# Minibinder variants against a Triticinae protein kinase

The target is a non-specific serine/threonine protein kinase from Triticinae, possibly a single domain of it.

Target sequence: MDKMLRKLGWSAARRRQQGESSRGNNTHTVSPRPLTFHLLEEITNGFSENRKLGTGAYGTVYKGEHKDGEKIAVKMLHDILGLDNEQFEKEYFNLADLDHKNIVRLVGYCYETRRECVPYDGRMVFADITKRALCFEYMRNGGLDKCLSDETSGHDWCTRYSIIKGICEGLKYLHEELEYPMYHLDLKPANILLDEKLMPKIADFGLSRFFRGEQSQITKSAIGTQ

Starting binder: MNVKEIVIAGLKEMAKDPKYRAIVQMYVDDIENNGKEDITENELFQSVVYLAMDLYKEHGSATLPKVIELLENYKEKLMQ

Here is the predicted structure of the unmutated complex.
Amino acid sequence: MDKMLRKLGWSAARRRQQGESSRGNNTHTVSPRPLTFHLLEEITNGFSENRKLGTGAYGTVYKGEHKDGEKIAVKMLHDILGLDNEQFEKEYFNLADLDHKNIVRLVGYCYETRRECVPYDGRMVFADITKRALCFEYMRNGGLDKCLSDETSGHDWCTRYSIIKGICEGLKYLHEELEYPMYHLDLKPANILLDEKLMPKIADFGLSRFFRGEQSQITKSAIGTQ
Amino acid sequence: MNVKEIVIAGLKEMAKDPKYRAIVQMYVDDIENNGKEDITENELFQSVVYLAMDLYKEHGSATLPKVIELLENYKEKLMQ
């Protein structure tokens, strides 16, 4: 991951952040980096079908791979009229400040608007086409749902324990260690991804919401239990 | 004691708390009602994952330390 971001000019821009923080132990506060659409096209081989990892209501996820073998997951957001910009900003801000070993890391983003000549209603017209993407660390072992349905993947119970514990620690972080509790709202095994060490990470925060009423009213069962 | 028996014993202990009983007992019943065939270890793991998610959805994060405690006791028994 870090090699690919450096080769793409990613990490150099991070070091030039103008904050006055000394170079102490704050290496965990890395902001997601802007990436060009051209780069995302290149590393996904034009968003080819064989690079597709999955699709959801608000986006399609592709495997991005640089020539040197470095990988990221590229979520291209669907063009949903009236919702696409809000969905991008919501997921970006839900993830940008999260820092936990059991939460998928947002490493980059793309937001580019170009005026393009496109077909519309049987004619060619010029339109502003906006490309929105969120880029995540690549999770080599995929979704937990695949692990659960495949009896031949046969992990020992120590590994299974570590996966369940990691899920619980990630959820605890979202509910107890943030300024406002975050409710994922789409928690299922498919949204638990496993890295190369089988560490579980909660993913797909497109439906997540902060409970901003926590300070003024307490609804103990309303949002987290519905 | 095998994995199934350890998990069921831990779940039955958790079901003594009325707050969790309804959800936890459903999973105990499902695991035990596979009694005509032995549940596989992967099916048992799947049940525990869904249980943790159902408890979280119903009761929020307050249930997660209890799930972790169940797993810690279970891990110790399996490691000898």

All structures and outcomes here are computed predictions, and none has been measured in an experiment.

## Helix 3 and the target's nonpolar face

Annotation for the first candidate: F45L is predicted to bind the target worse than the starting design. On binder helix 3, F45 lies among target L144, L148, W157, R160, I163 and I164. Leucine keeps only L148, R160 and I164, which suggests that it fills this pocket less fully than the phenyl ring. The starting sequence remains the working design.

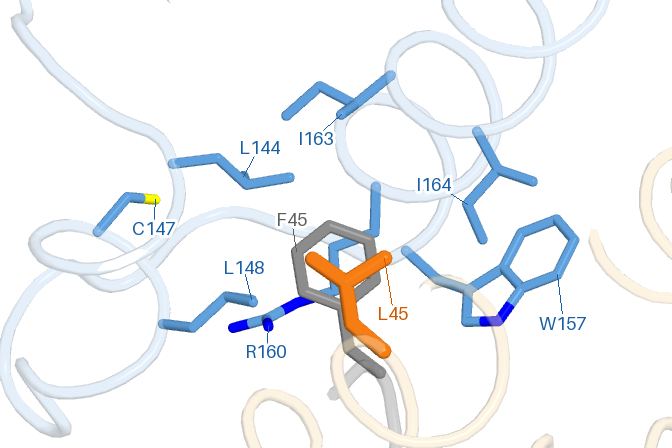
F45L among target L144, L148, W157, R160, I163 and I164, with the old side chain gray, the new one orange and target residues blue. Here and below, any dashes link polar atoms that lie close in one sampled model; the text follows the consensus of the predictions, so the two can differ.

The F45W and E72R variant shows reduced binding in the prediction. Tryptophan retains most of the pocket but misses target L144. On binder helix 4, E72 has a hydrogen bond to target Y161 and a salt bridge to K165, whereas arginine only grazes Y161. Either swap could be responsible, and neither is kept.

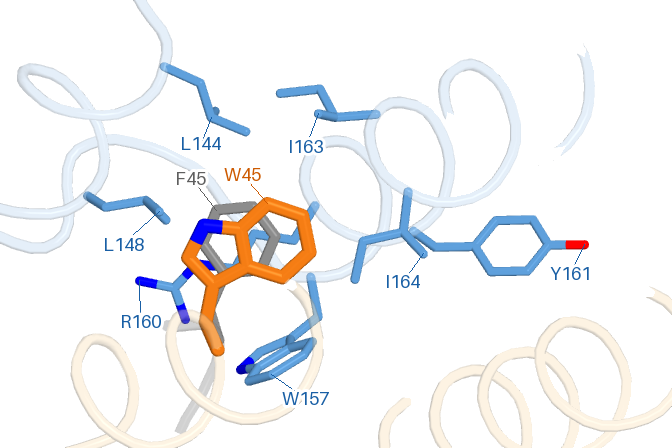
F45W beside target L144, L148, W157, R160, I163 and I164.

Next comes M53Y, and the predicted call is weaker binding. The binder's M53, on helix 3, rests against target L187, K188, P189 and I192, but tyrosine loses K188 and I192. A flexible methionine probably follows this mostly loop-built surface better than a rigid ring, and M53 stays.

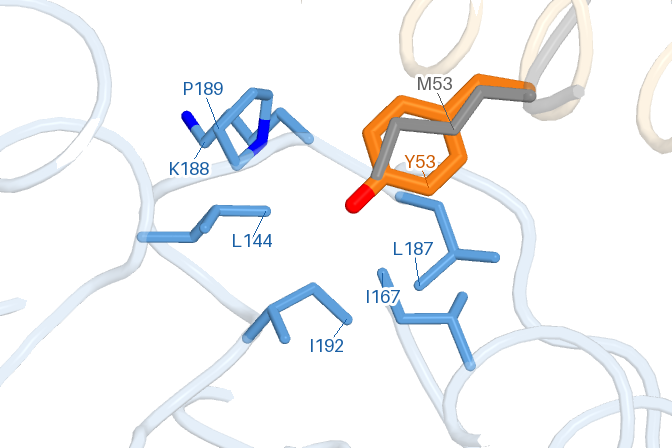
M53Y with target L187, K188, P189 and I192.

In the E41S and E72K variant, predicted recognition of the target about equals that of the working design. Serine gives up E41's contacts with target W157 and trades its salt bridge to R160 for a backbone hydrogen bond. Lysine at 72 loses the bridge to target K165 and scarcely reaches Y161. Neither bridge appears essential, although new contacts from binder L71 and M79 to target W157 may compensate. The working design is unchanged.

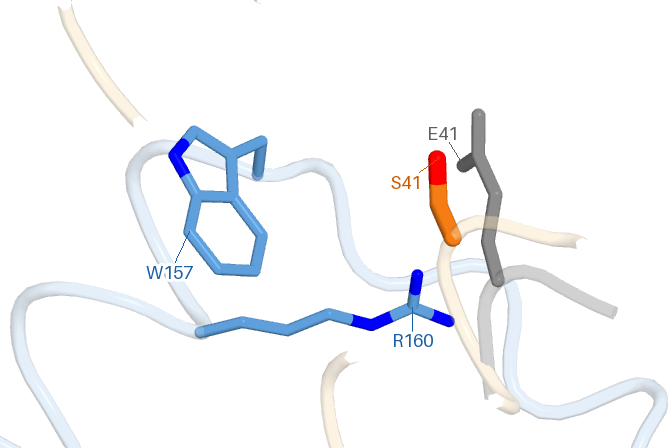
E41S next to target W157 and R160.

Together, Q46V and Y50W are expected to make the binder hold the target less well. Both sit on helix 3, where valine still touches target L148 and tryptophan adds target K188 to the existing P189 contact. Nearby, however, binder F45 loses target L144 and binder V49 loses target L148. The pair may disturb the central packing, and it is set aside.

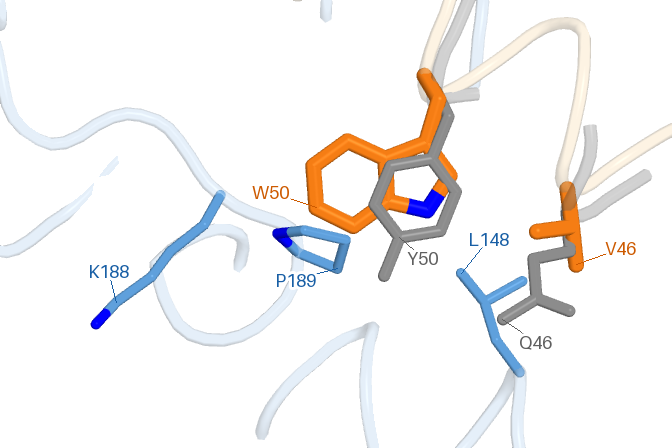
Q46V and Y50W with target L148, K188 and P189.

## Helix 4 and the margins of the interface

The M79V variant shows essentially unchanged predicted binding. Near the end of binder helix 4, neither methionine nor valine makes a lasting contact with the target, which fits the neutral result. M79 is retained.

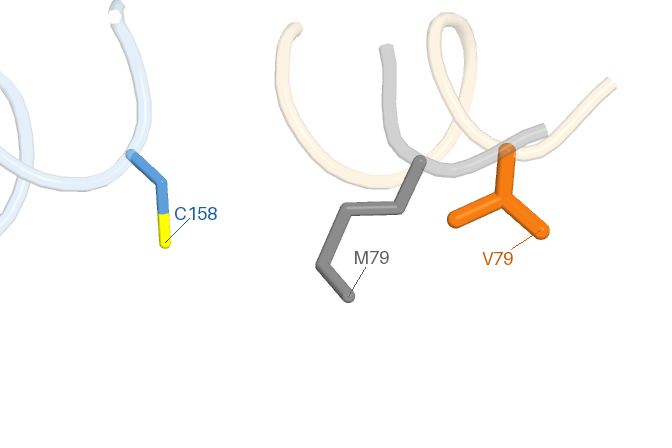
M79V shown with target C158.

The next candidate pairs L44K with L64I. Predicted call: far weaker binding. In the working design, L44 lies against target W157, and L64 on helix 4 meets target C168, L171 and K172. The variant cannot be placed reliably on the target, so there are no new contacts to interpret. A charge at 44 or branching near the backbone at 64 could be costly, but their effects cannot be separated. Both swaps are dropped.

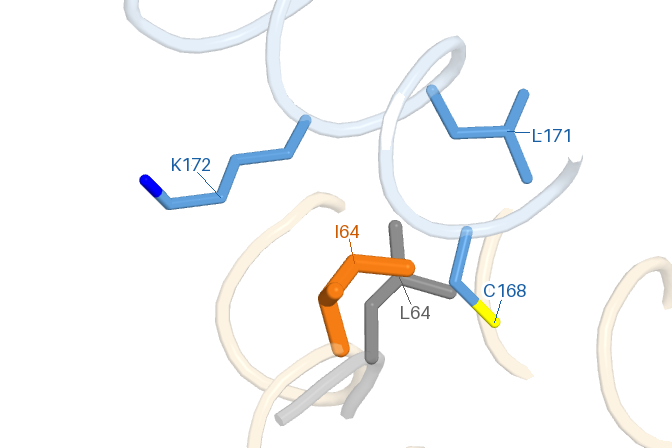
L64I shown with target C168, L171 and K172.

With E58Q, modelled recognition of the target is about level with the working design. The swap removes a negative charge from binder helix 3, but neither side chain engages the target consistently, so there is probably little to gain or lose. E58 stays.

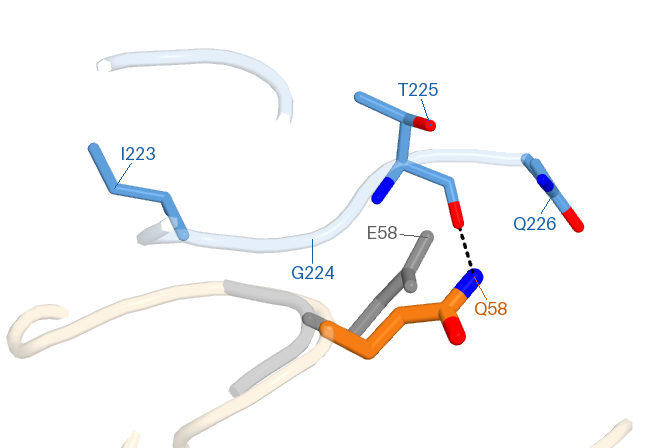
E58Q shown with target I223, G224, T225 and Q226.

Annotation for L64M: the swap is predicted to make the binder bind better. Methionine touches the same target residues as leucine, C168, L171 and K172. Around it, binder P65 gains target K172 and binder I68 gains target E169, while binder S61 loses its hydrogen bond to target E176. The unbranched side chain may let helix 4 settle a little differently against the target helix. L64M enters the working design.

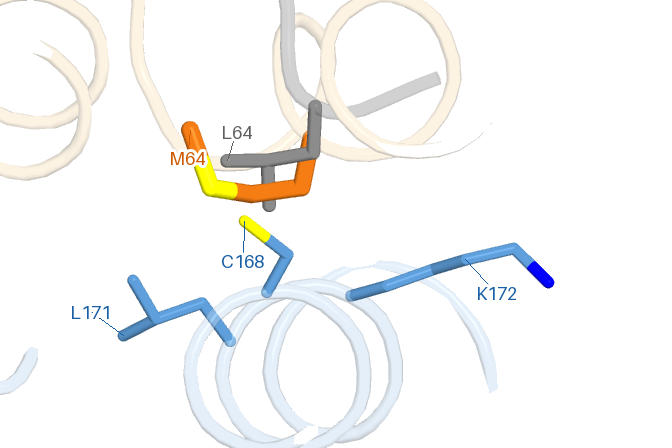
L64M against target C168, L171 and K172.

## Around target L148 and W157

The Q46M and E72I variant shows lower predicted binding than the working design, which now carries M64. Methionine at 46 extends from target L148 to L144 and P189. Isoleucine at 72 leans on target Y161 but forms neither the hydrogen bond to it nor the salt bridge to K165. Extra nonpolar contact does not ensure a gain, though the cost cannot be assigned to either swap. Neither is carried forward.

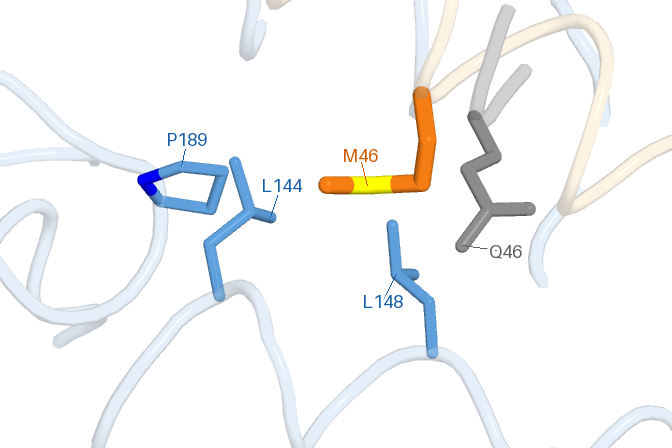
Q46M with target L144, L148 and P189.

For L44Y with Q46K, the predicted call is enhanced binding. Tyrosine keeps the contact with target W157, and lysine keeps the one with target L148. Elsewhere, binder E41, S61 and I68 gain packing against target W157, K172 and Y161 respectively, while E41 loses its salt bridge to target R160. An aromatic ring can suit a tryptophan neighbor, and lysine's hydrocarbon stem can lie along a leucine, but neither swap can be credited alone. Both join the working design.

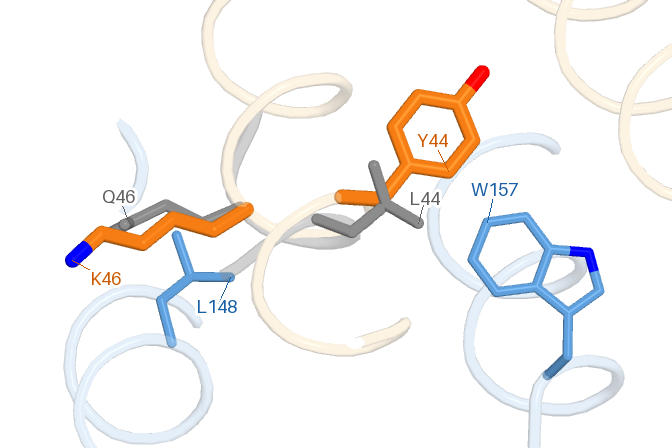
L44Y and Q46K beside target W157 and L148.

## The flanks at target H175 and W157

In the S61T variant, computed recognition of the target roughly matches that of the updated working design. On binder helix 4, S61 touches target K172 and H175, with a backbone hydrogen bond to H175. Threonine touches L171 and H175 without that bond. This looks like an even exchange, and serine remains.

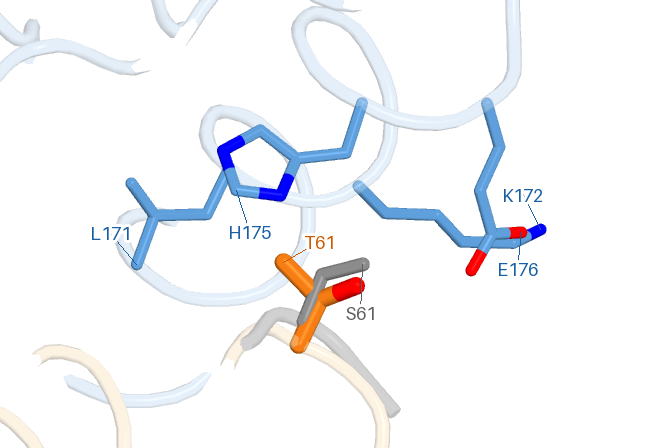
S61T near target L171, K172, H175 and E176.

Y44R makes the binder bind the target worse, according to the prediction. Arginine still reaches target W157, but binder E41 no longer rests against that ring. A positive charge may suit this spot less well than an uncharged side chain, a reading consistent with the earlier candidate containing L44K. Y44 is kept.

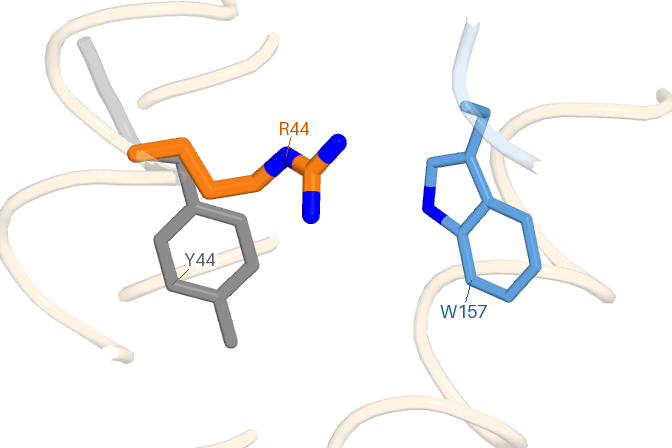
Y44R beside target W157.

The Y44V variant shows about the same predicted binding as the working design. Valine also contacts target W157. Binder V3 regains that tryptophan and binder E41 regains its bridge to target R160, while some helix 4 contacts fall away. Position 44 therefore seems not to require an aromatic ring, since a small nonpolar side chain serves too. The working design keeps tyrosine.

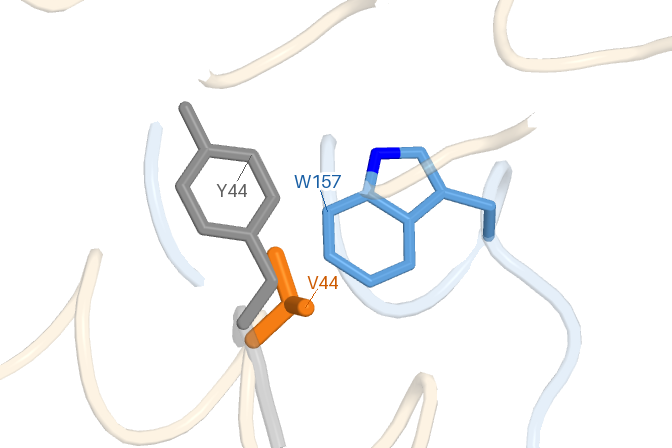
Y44V beside target W157.

## Helix 4 along the target helix

Next is I68W, with a predicted call of reduced binding. The binder's I68 sits against target Y161, K165 and C168, and tryptophan adds I164. However, binder K57 loses its hydrogen bond to the backbone of target L187, and binder S61 and V67 lose their packing against target H175 and C168. The bulky ring may shift neighboring parts of the interface, and I68 stays.

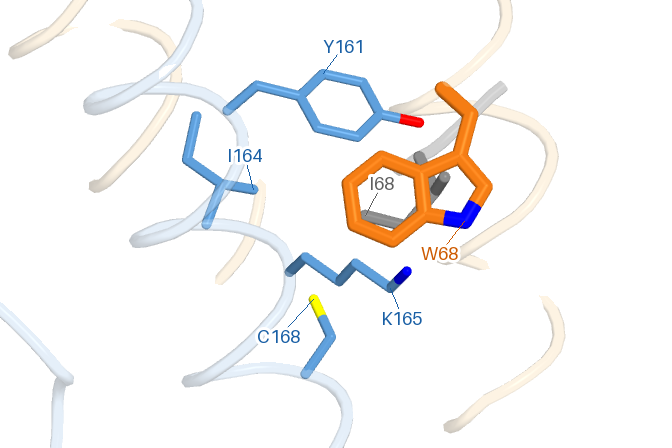
I68W among target Y161, I164, K165 and C168.

In the L71A variant, predicted recognition of the target improves over the working design. Leucine touches target W157, Y161 and I164. Alanine keeps Y161 and I164, and a backbone hydrogen bond replaces the packing against W157. Binder E41 also recovers its salt bridge to target R160, and binder M64 its contact with target K172. A smaller side chain plausibly lets the helices fit more closely. L71A is carried forward.

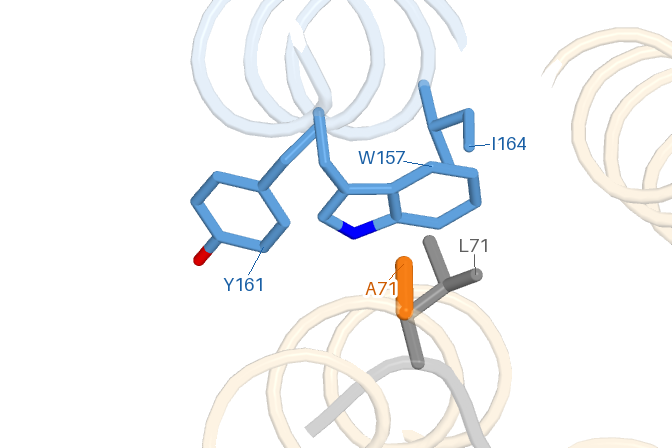
L71A with target W157, Y161 and I164.

Annotation for M64V: the binder is expected to bind about as well as before. Valine holds on to target C168 and K172 but loses L171. That contact seems dispensable in this background, so side-chain length alone does not explain methionine's earlier advantage over leucine. M64 remains.

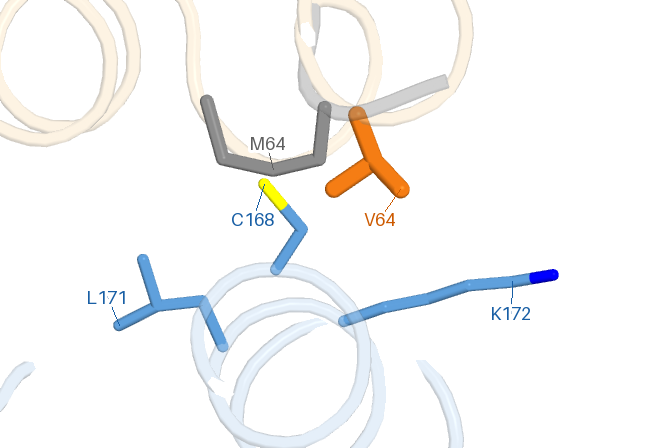
M64V against target C168, L171 and K172.

## The interface as a whole

The best design overall carries L44Y, Q46K, L64M and L71A. It is predicted to bind far better than the starting design, and its interface is modelled with confidence.

Final binder: MNVKEIVIAGLKEMAKDPKYRAIVQMYVDDIENNGKEDITENEYFKSVVYLAMDLYKEHGSATMPKVIELAENYKEKLMQ

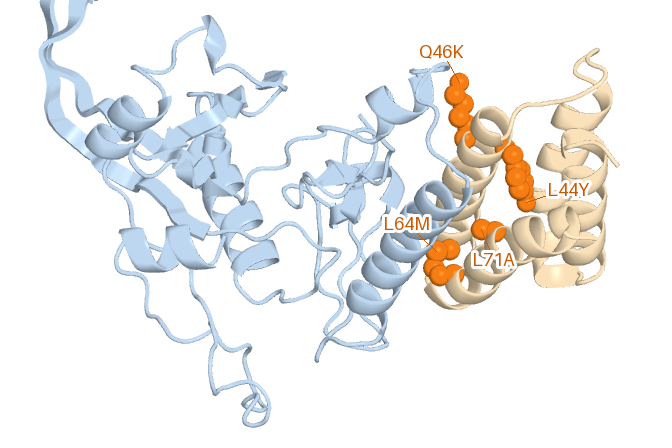
The whole final complex, with the target pale blue, the binder pale orange and the side chains changed by L44Y, Q46K, L64M and L71A as orange spheres.

The predictions favor a largely nonpolar face built from binder helices 3 and 4. On helix 3, they prefer phenylalanine at 45 in the pocket formed by target L144, L148, W157, R160, I163 and I164, and flexible methionine at 53 against target L187 to P189 and I192. Binder position 44 suits an uncharged partner for target W157, with tyrosine and valine about equal. Lysine at 46 is favored as part of the pair with L44Y.

On helix 4, the predictions favor methionine or valine at 64 near target C168 and K172, isoleucine over tryptophan at 68, and a small alanine at 71 facing target Y161 and I164. The salt bridges from binder E41 and E72 appear negotiable, although no candidate replacing either comes out ahead. The swaps tried at binder 58, 61 and 79 matter little.

The predictions argue against shrinking binder F45 to leucine, placing large rings at 53 or 68, and putting a positive charge at 44. A larger side chain that touches more of the target can still lower predicted binding, so each swap is best judged together with what its neighbors gain and lose.